Side-chain replacements in a minibinder against a Streptomyces M41 peptidase

The target was a Streptomyces protein of peptidase family M41, possibly a single domain of it. Its site was mostly helical, with nonpolar side chains set among charged ones. All structures and binding effects here were model predictions, and experiments might show otherwise.

Target sequence: MSLRSTAEHEAAHAVVARHYRVPVHEVWVDPRTLAGRTECAKTSLQQTAVILAAGDLWCRELSALPYEDRACSDLRRFERDHGFQQLWHVEREARRILTQHREAVLGFAARLVREQHIVLTRSRAA

Starting binder, 92 residues: MSILAKISFELNGKKYTVEVEIDEDDDVYVLSTSYKSSDSSWLDLYYKILKKAFSILKANLDKVLENPSKVGNIEASRRPYSKGRRRRSLLR

Predicted complex (target, then binder):
Amino acid sequence: MSLRSTAEHEAAHAVVARHYRVPVHEVWVDPRTLAGRTECAKTSLQQTAVILAAGDLWCRELSALPYEDRACSDLRRFERDHGFQQLWHVEREARRILTQHREAVLGFAARLVREQHIVLTRSRAA
Amino acid sequence: MSILAKISFELNGKKYTVEVEIDEDDDVYVLSTSYKSSDSSWLDLYYKILKKAFSILKANLDKVLENPSKVGNIEASRRPYSKGRRRRSLLR
């Protein structure tokens, strides 16, 4: 478990969202707790499932870092909202997108380790 | 035609099986597992079981698709596709 691993997890969410042209509002990692979050705009049920699955899939299959099996909150949301019967299909799509954009994931993760909190879009009414 | 595949493996010293259907678009649908739910940690363990089964299937998928039979930890056979020509709504 490391800050870079958390950053790659969150960057994977952000890169898949960007692929679908879903605005990413903010992304952060906490070096003390190793928690992280990617907040993005609402989109279709289908695209949301792929964005959600991207973090663990990246860390498990595509990252050069050691895998720590810790993605319980994404997992619980995925089962709640989509069901594990969809997992293969959704992960196949996430894998395709993340493989295409590997450099973007790694680059954003490096930025996230440096900056720890990145605000990308803001609510207009505020 | 679809392919019925049963993946067998050990995880943490226990034996598990996962049965899946592979459709003509190579999409995989879980039909059943040998895992019986228990209280508090069932979801975490269930996800680990699926990830292990999917890892094994992915590593052998080309062989299974080419000639369904016994491929390592996978026993597979062809079956009449239970249809619906409609595409799955989640990813297409």

The binder's first helix initially lay against target L75, F84, L87 and W88, while its third strand and the preceding loop reached target H89 and R92.

The first step made Y46→F and Y47→I in that helix. Both tyrosines touched target F84, and Y47 also met target L75 and L87 and hydrogen-bonded to target D56. The predicted effect on binding was strongly favorable, and both replacements were kept. F46 stayed on target F84, I47 touched target L75, R76 and F84, and binder D26 and V30 gained backbone hydrogen bonds to target W88 and Q85. The binder may have seated better, though neither replacement was tested alone.

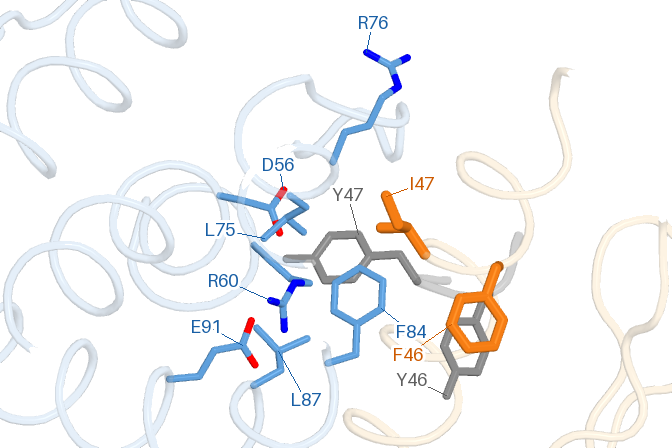
Y46→F and Y47→I near target D56, L75 and F84, with old side chains gray, new ones orange and target residues blue. Each close-up shows one of several predicted models, with close polar atoms joined by dashes; some don't hold up in repeat predictions, and the text doesn't count them.

Next came L43→W, F54→V and L57→W along the helix, where L43 touched target R76 and E79, F54 target L87 and W88, and L57 target W88. With these introduced, predicted binding was far looser than for the best design so far. No reliable pose emerged. The tryptophans may have crowded the interface, or valine left a gap.

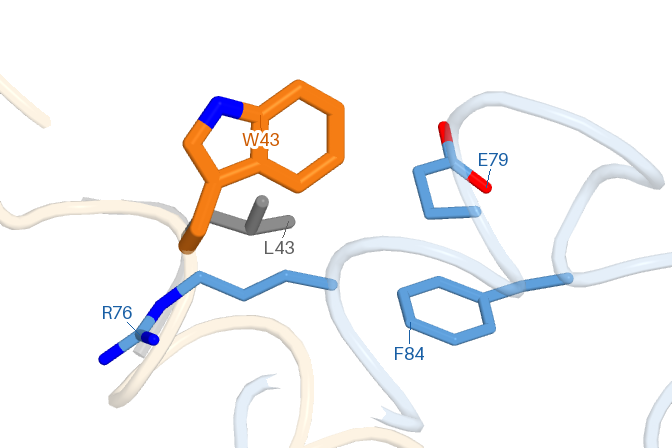
L43→W, overlaid on the earlier pose, near target R76, E79 and F84.

The binder was then changed by Y29→F, at a strand residue grazing target Q85, and K51→E, at a helix lysine that formed salt bridges with target D56 and D69 despite nearby R60. What followed was a large predicted impairment. The model could not place the binder confidently, plausibly because glutamate faced two acids.

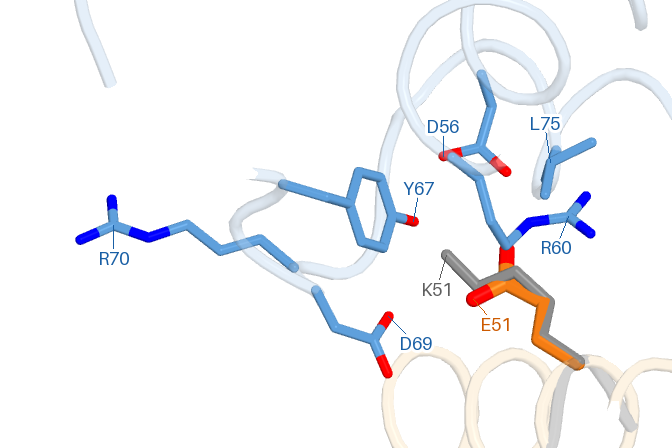
K51→E, overlaid on the earlier pose, near target D56, R60 and D69.

L91→S altered a residue in the binder's tail loop that only brushed target Q46. The binder bearing it was predicted to engage about as tightly as the best design so far, and was set aside. Serine made no lasting contact, suggesting that the leucine had contributed little.

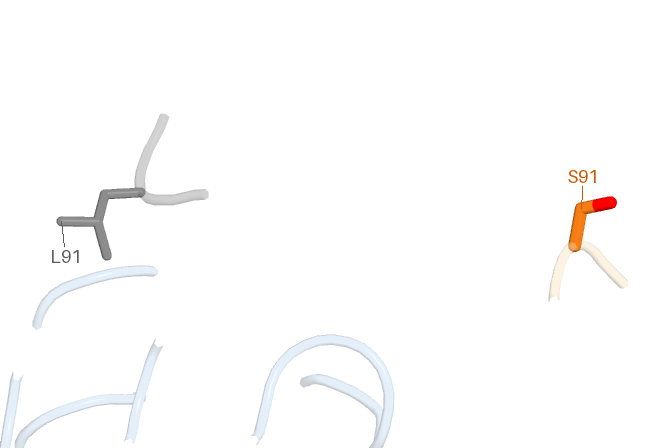
L91→S, with the old binder overlaid on the new pose and no target residue close enough to draw.

Another step combined I47→K, K48→Y and L90→N. In the helix, I47 rested on target L75, R76 and F84 and K48 on target D69, while the tail's L90 grazed target Q86. These rendered the binder far less sticky in the model. Its placement became uncertain, perhaps because lysine brought a charge into nonpolar packing beside an arginine.

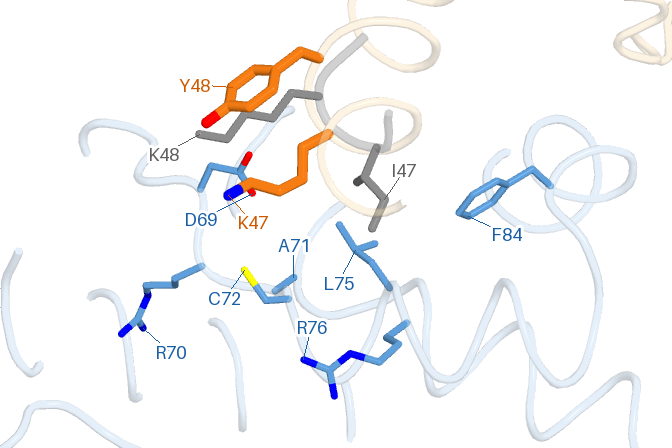
I47→K and K48→Y near target D69, L75, R76 and F84.

D44→E lengthened a helix residue that formed a salt bridge with target R76. Its predicted effect was unfavorable, and it was dropped. The bridge survived, but binder D26 and V30 lost their backbone hydrogen bonds to target W88, R92 and Q85. The extra methylene may have shifted the binder enough to disturb its strand.

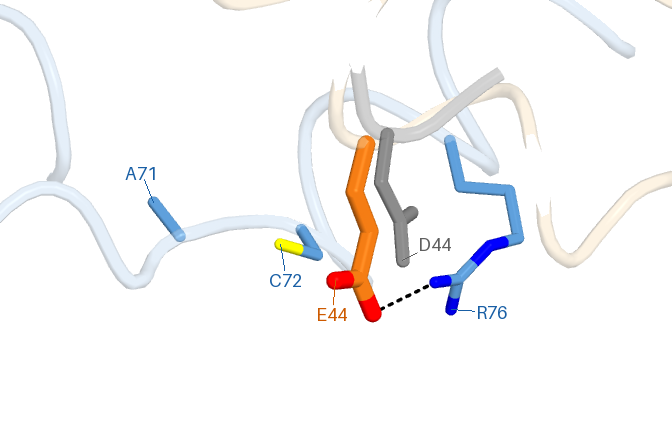
D44→E near target A71, C72 and R76.

K48→A shortened the helix lysine lying against target D69. With alanine introduced, predicted binding held about steady, and the lysine stayed. Alanine scarcely reached that aspartate, so the contact appeared dispensable.

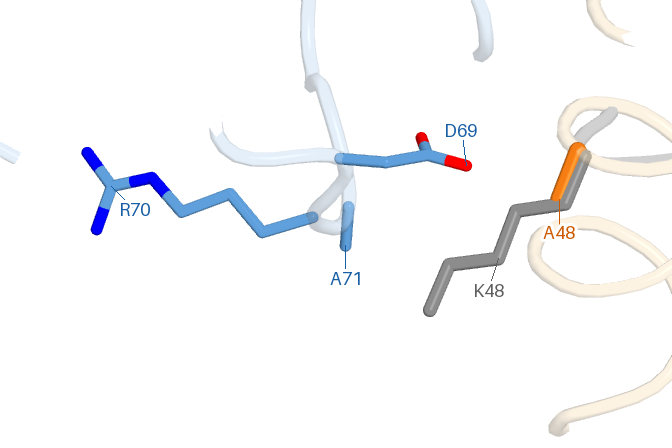
K48→A near target D69, R70 and A71.

The helix was next changed by K48→D, beside target D69, and F54→L, at the ring resting on target L87 and W88. A large impairment of predicted binding followed. No dependable pose remained. Repulsion between the aspartates, loss of aromatic packing, or both could have been responsible.

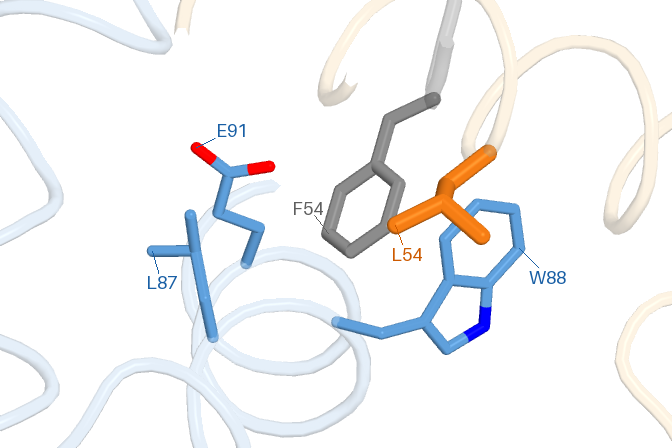
F54→L, overlaid on the earlier pose, near target L87, W88 and E91.

R88→N and R92→N removed two charges from the binder's tail, where R88 skimmed target Q86 and R92 had no stable contact. This binder was predicted to hold about as tightly as the best design so far, and was not kept. N88 grazed target Q85, N92 stayed free, and binder K58 gained contact with target W88. Neither arginine seemed important.

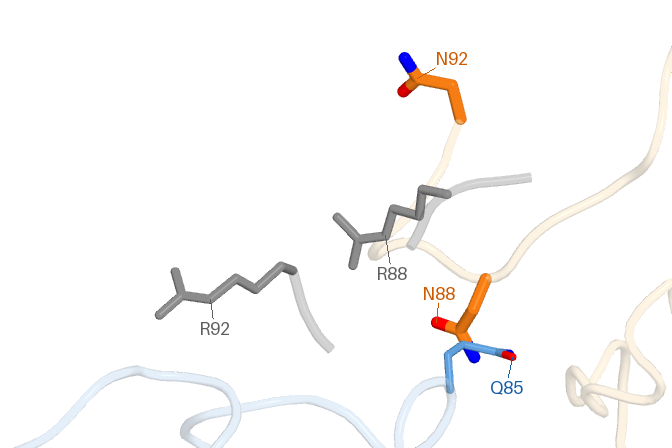
R88→N and R92→N, with the old binder overlaid on the new pose, and target Q85.

D25→E, Y29→N and L43→E came together. The loop's D25 made a backbone hydrogen bond to target R92, the strand's Y29 brushed target Q85, and the helix's L43 touched target R76 and E79. The set left the binder much less sticky in the model, with no trustworthy pose. Placing an acid beside target E79 was one possible cause.

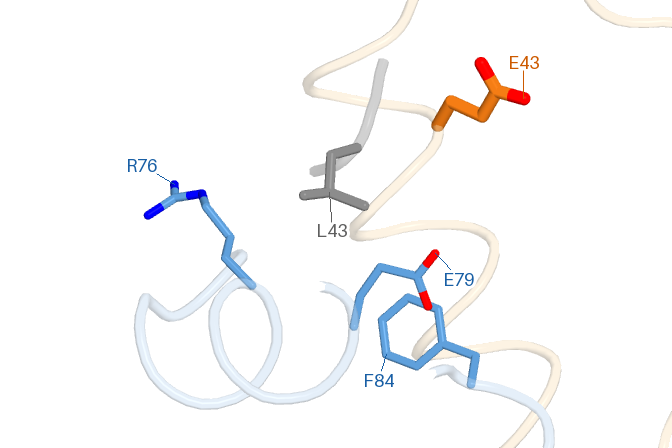
L43→E, overlaid on the earlier pose, near target R76, E79 and F84.

V30→M and K51→M replaced the strand valine bonded through its backbone to target Q85 and the helix lysine bridging target D56 and D69. The predicted effect was strongly unfavorable, and no convincing pose was found. Methionine, like glutamate earlier, could not form those salt bridges, which pointed to a need for positive charge, though position 51 never changed alone.

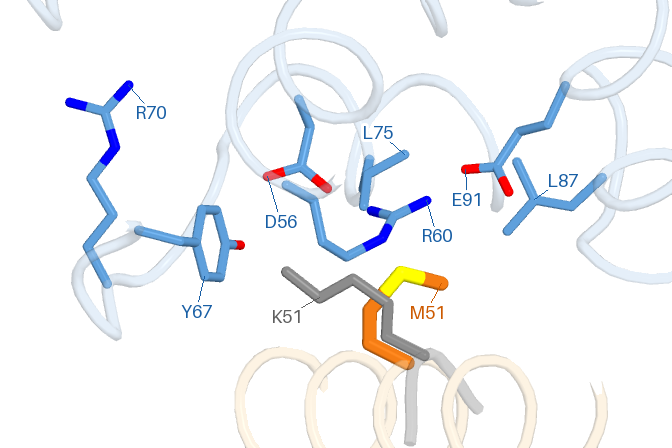
K51→M near target D56, R60 and Y67.

L90→F enlarged a tail residue at the fringe of target Q86. With it introduced, predicted binding stayed about level, and leucine was retained. The ring did settle against that glutamine, but packing on a polar edge apparently added little.

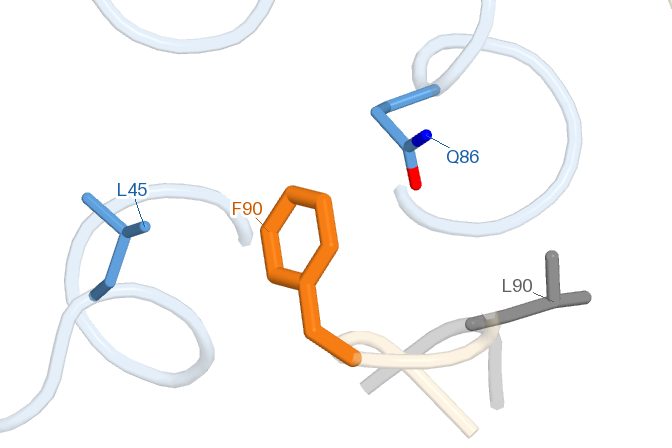
L90→F, with the old binder overlaid on the new pose, near target L45 and Q86.

The tail was then changed by R87→L, where the arginine had no persistent target contact. Predicted binding was enhanced, and the replacement was carried forward. Binder L87 made a backbone hydrogen bond to target Q85, and binder K58 came against target W88. Since the new bond involved the backbone, leucine probably helped indirectly, by letting the tail settle.

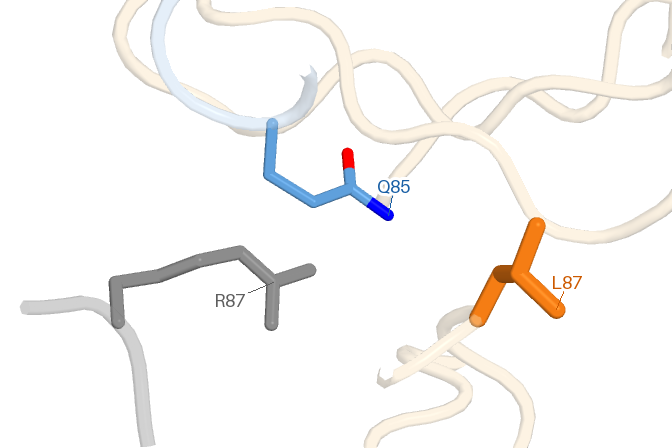
R87→L, with the old binder overlaid on the new pose, near target Q85.

D26→G and K58→L followed. The strand's D26 made backbone hydrogen bonds to target W88 and R92, and the helix's K58 touched target W88 and the like-charged R95. The resulting binder was predicted to engage about as tightly as the best design so far, and was not adopted. G26 kept only the bond to target R92, L58 kept both neighbors, and packing around target F84 rearranged. Relief of repulsion may have offset the lost bond.

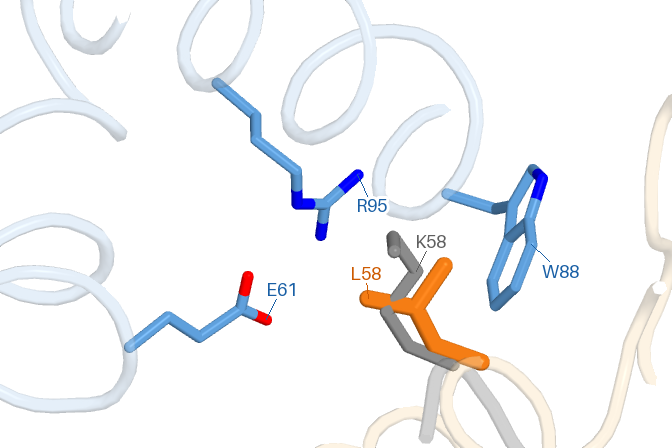
K58→L near target E61, W88 and R95.

L50→W and F54→W enlarged helix residues lying on target F84 and on target L87 and W88, respectively. They made the binder far less sticky in the model. It had no well-defined pose, perhaps because this closely packed face lacked room for two indole rings.

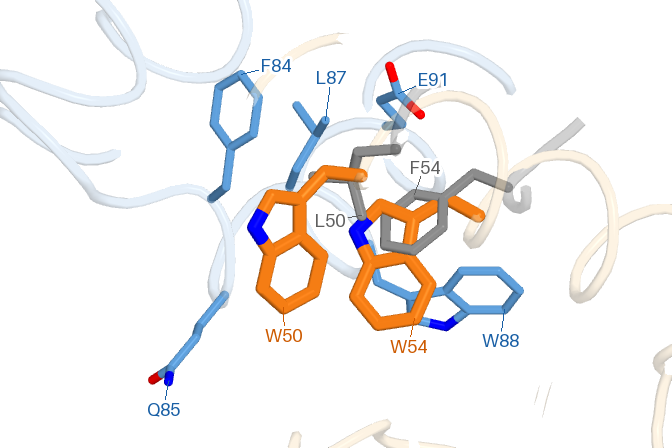
L50→W and F54→W near target F84, L87 and W88.

A further step joined D25→E, K48→L and F54→L. The loop's D25 by then only skimmed target R92, while in the helix K48 touched target D69 and R70, and F54 target L87 and W88. The predicted effect was strongly unfavorable, and the pose was again unresolved. Loss of the phenylalanine was a likely contributor, since every variant lacking it fared badly, although each carried other replacements.

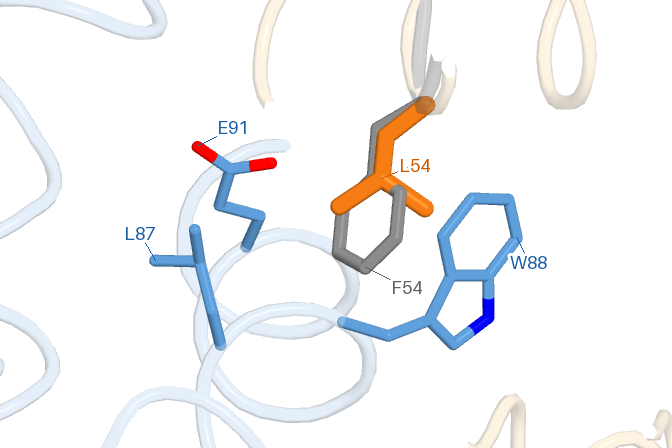
F54→L, overlaid on the earlier pose, beside target L87 and W88.

L43→I, I47→Y and L90→N were tried together. In the helix, L43 touched target R76, and I47 target L75, R76 and F84; the tail's L90 grazed target E79 and F84. With these introduced, predicted binding tightened, and all three were kept. I43 met target L75 and E79, while N90 barely reached E79. Y47 lay among target L75, F78, E79, F84 and L87, hydrogen-bonding to E79 and the F84 backbone. The restored tyrosine thus had different hydrogen-bond partners from the original, suggesting that its value depended on its surroundings, though its share of the gain was not isolated.

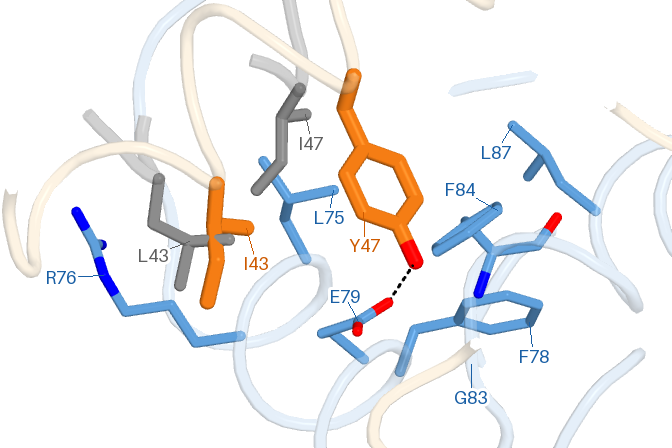
L43→I and I47→Y near target L75, F78, E79 and F84.

The binder was also changed by D27→E and L61→K. The strand's D27 hydrogen-bonded to target H89 and formed a salt bridge with target R92, and the helix's L61 rested on target W88. A large predicted impairment followed, leaving no credible pose. The longer acid may have misaligned its contacts, or lysine may have spoiled the nonpolar packing.

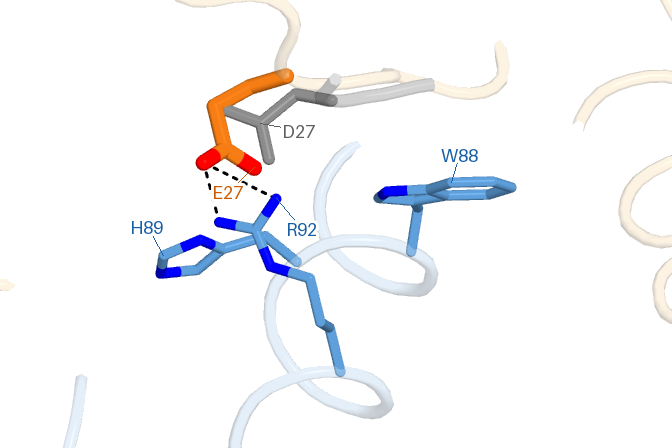
D27→E near target W88, H89 and R92.

The best design overall carried L43→I, Y46→F, R87→L and L90→N, with tyrosine back at position 47. It had a confidently modelled interface and was predicted to bind far better than the start.

Final binder: MSILAKISFELNGKKYTVEVEIDEDDDVYVLSTSYKSSDSSWIDLFYKILKKAFSILKANLDKVLENPSKVGNIEASRRPYSKGRRLRSNLR

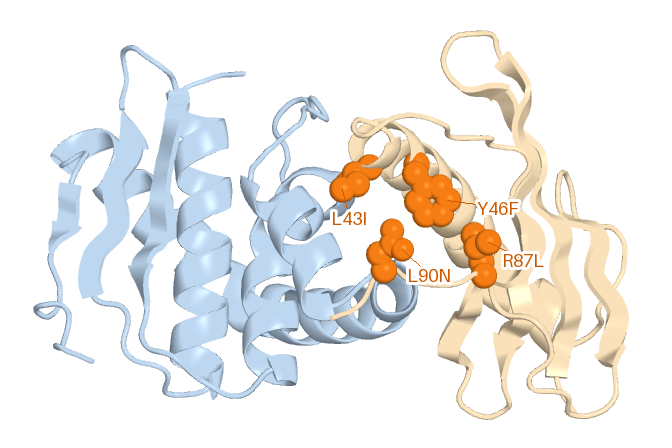
The final complex, with the target pale blue, the binder pale orange and side chains differing from the start as orange spheres.

The predictions favored closely fitted nonpolar packing on this target: binder F46 and L50 on target F84, and binder V28, F54, L57 and L61 around target W88. Binder position 47 suited isoleucine or, with I43 and N90 present, a tyrosine bonding to target E79. Around this core, the models favored the binder's positive K51 toward target D56 and D69, its short acids D44 and D27 toward target R76 and R92, and backbone hydrogen bonds from its strand and tail, where leucine at 87 helped. Binder positions 48, 88 and 90 to 92 tolerated some change. The predictions argued against lengthening binder D44 and, less certainly because these replacements came in groups, against adding tryptophans or charges to the packed helix face, or giving up binder K51 or F54.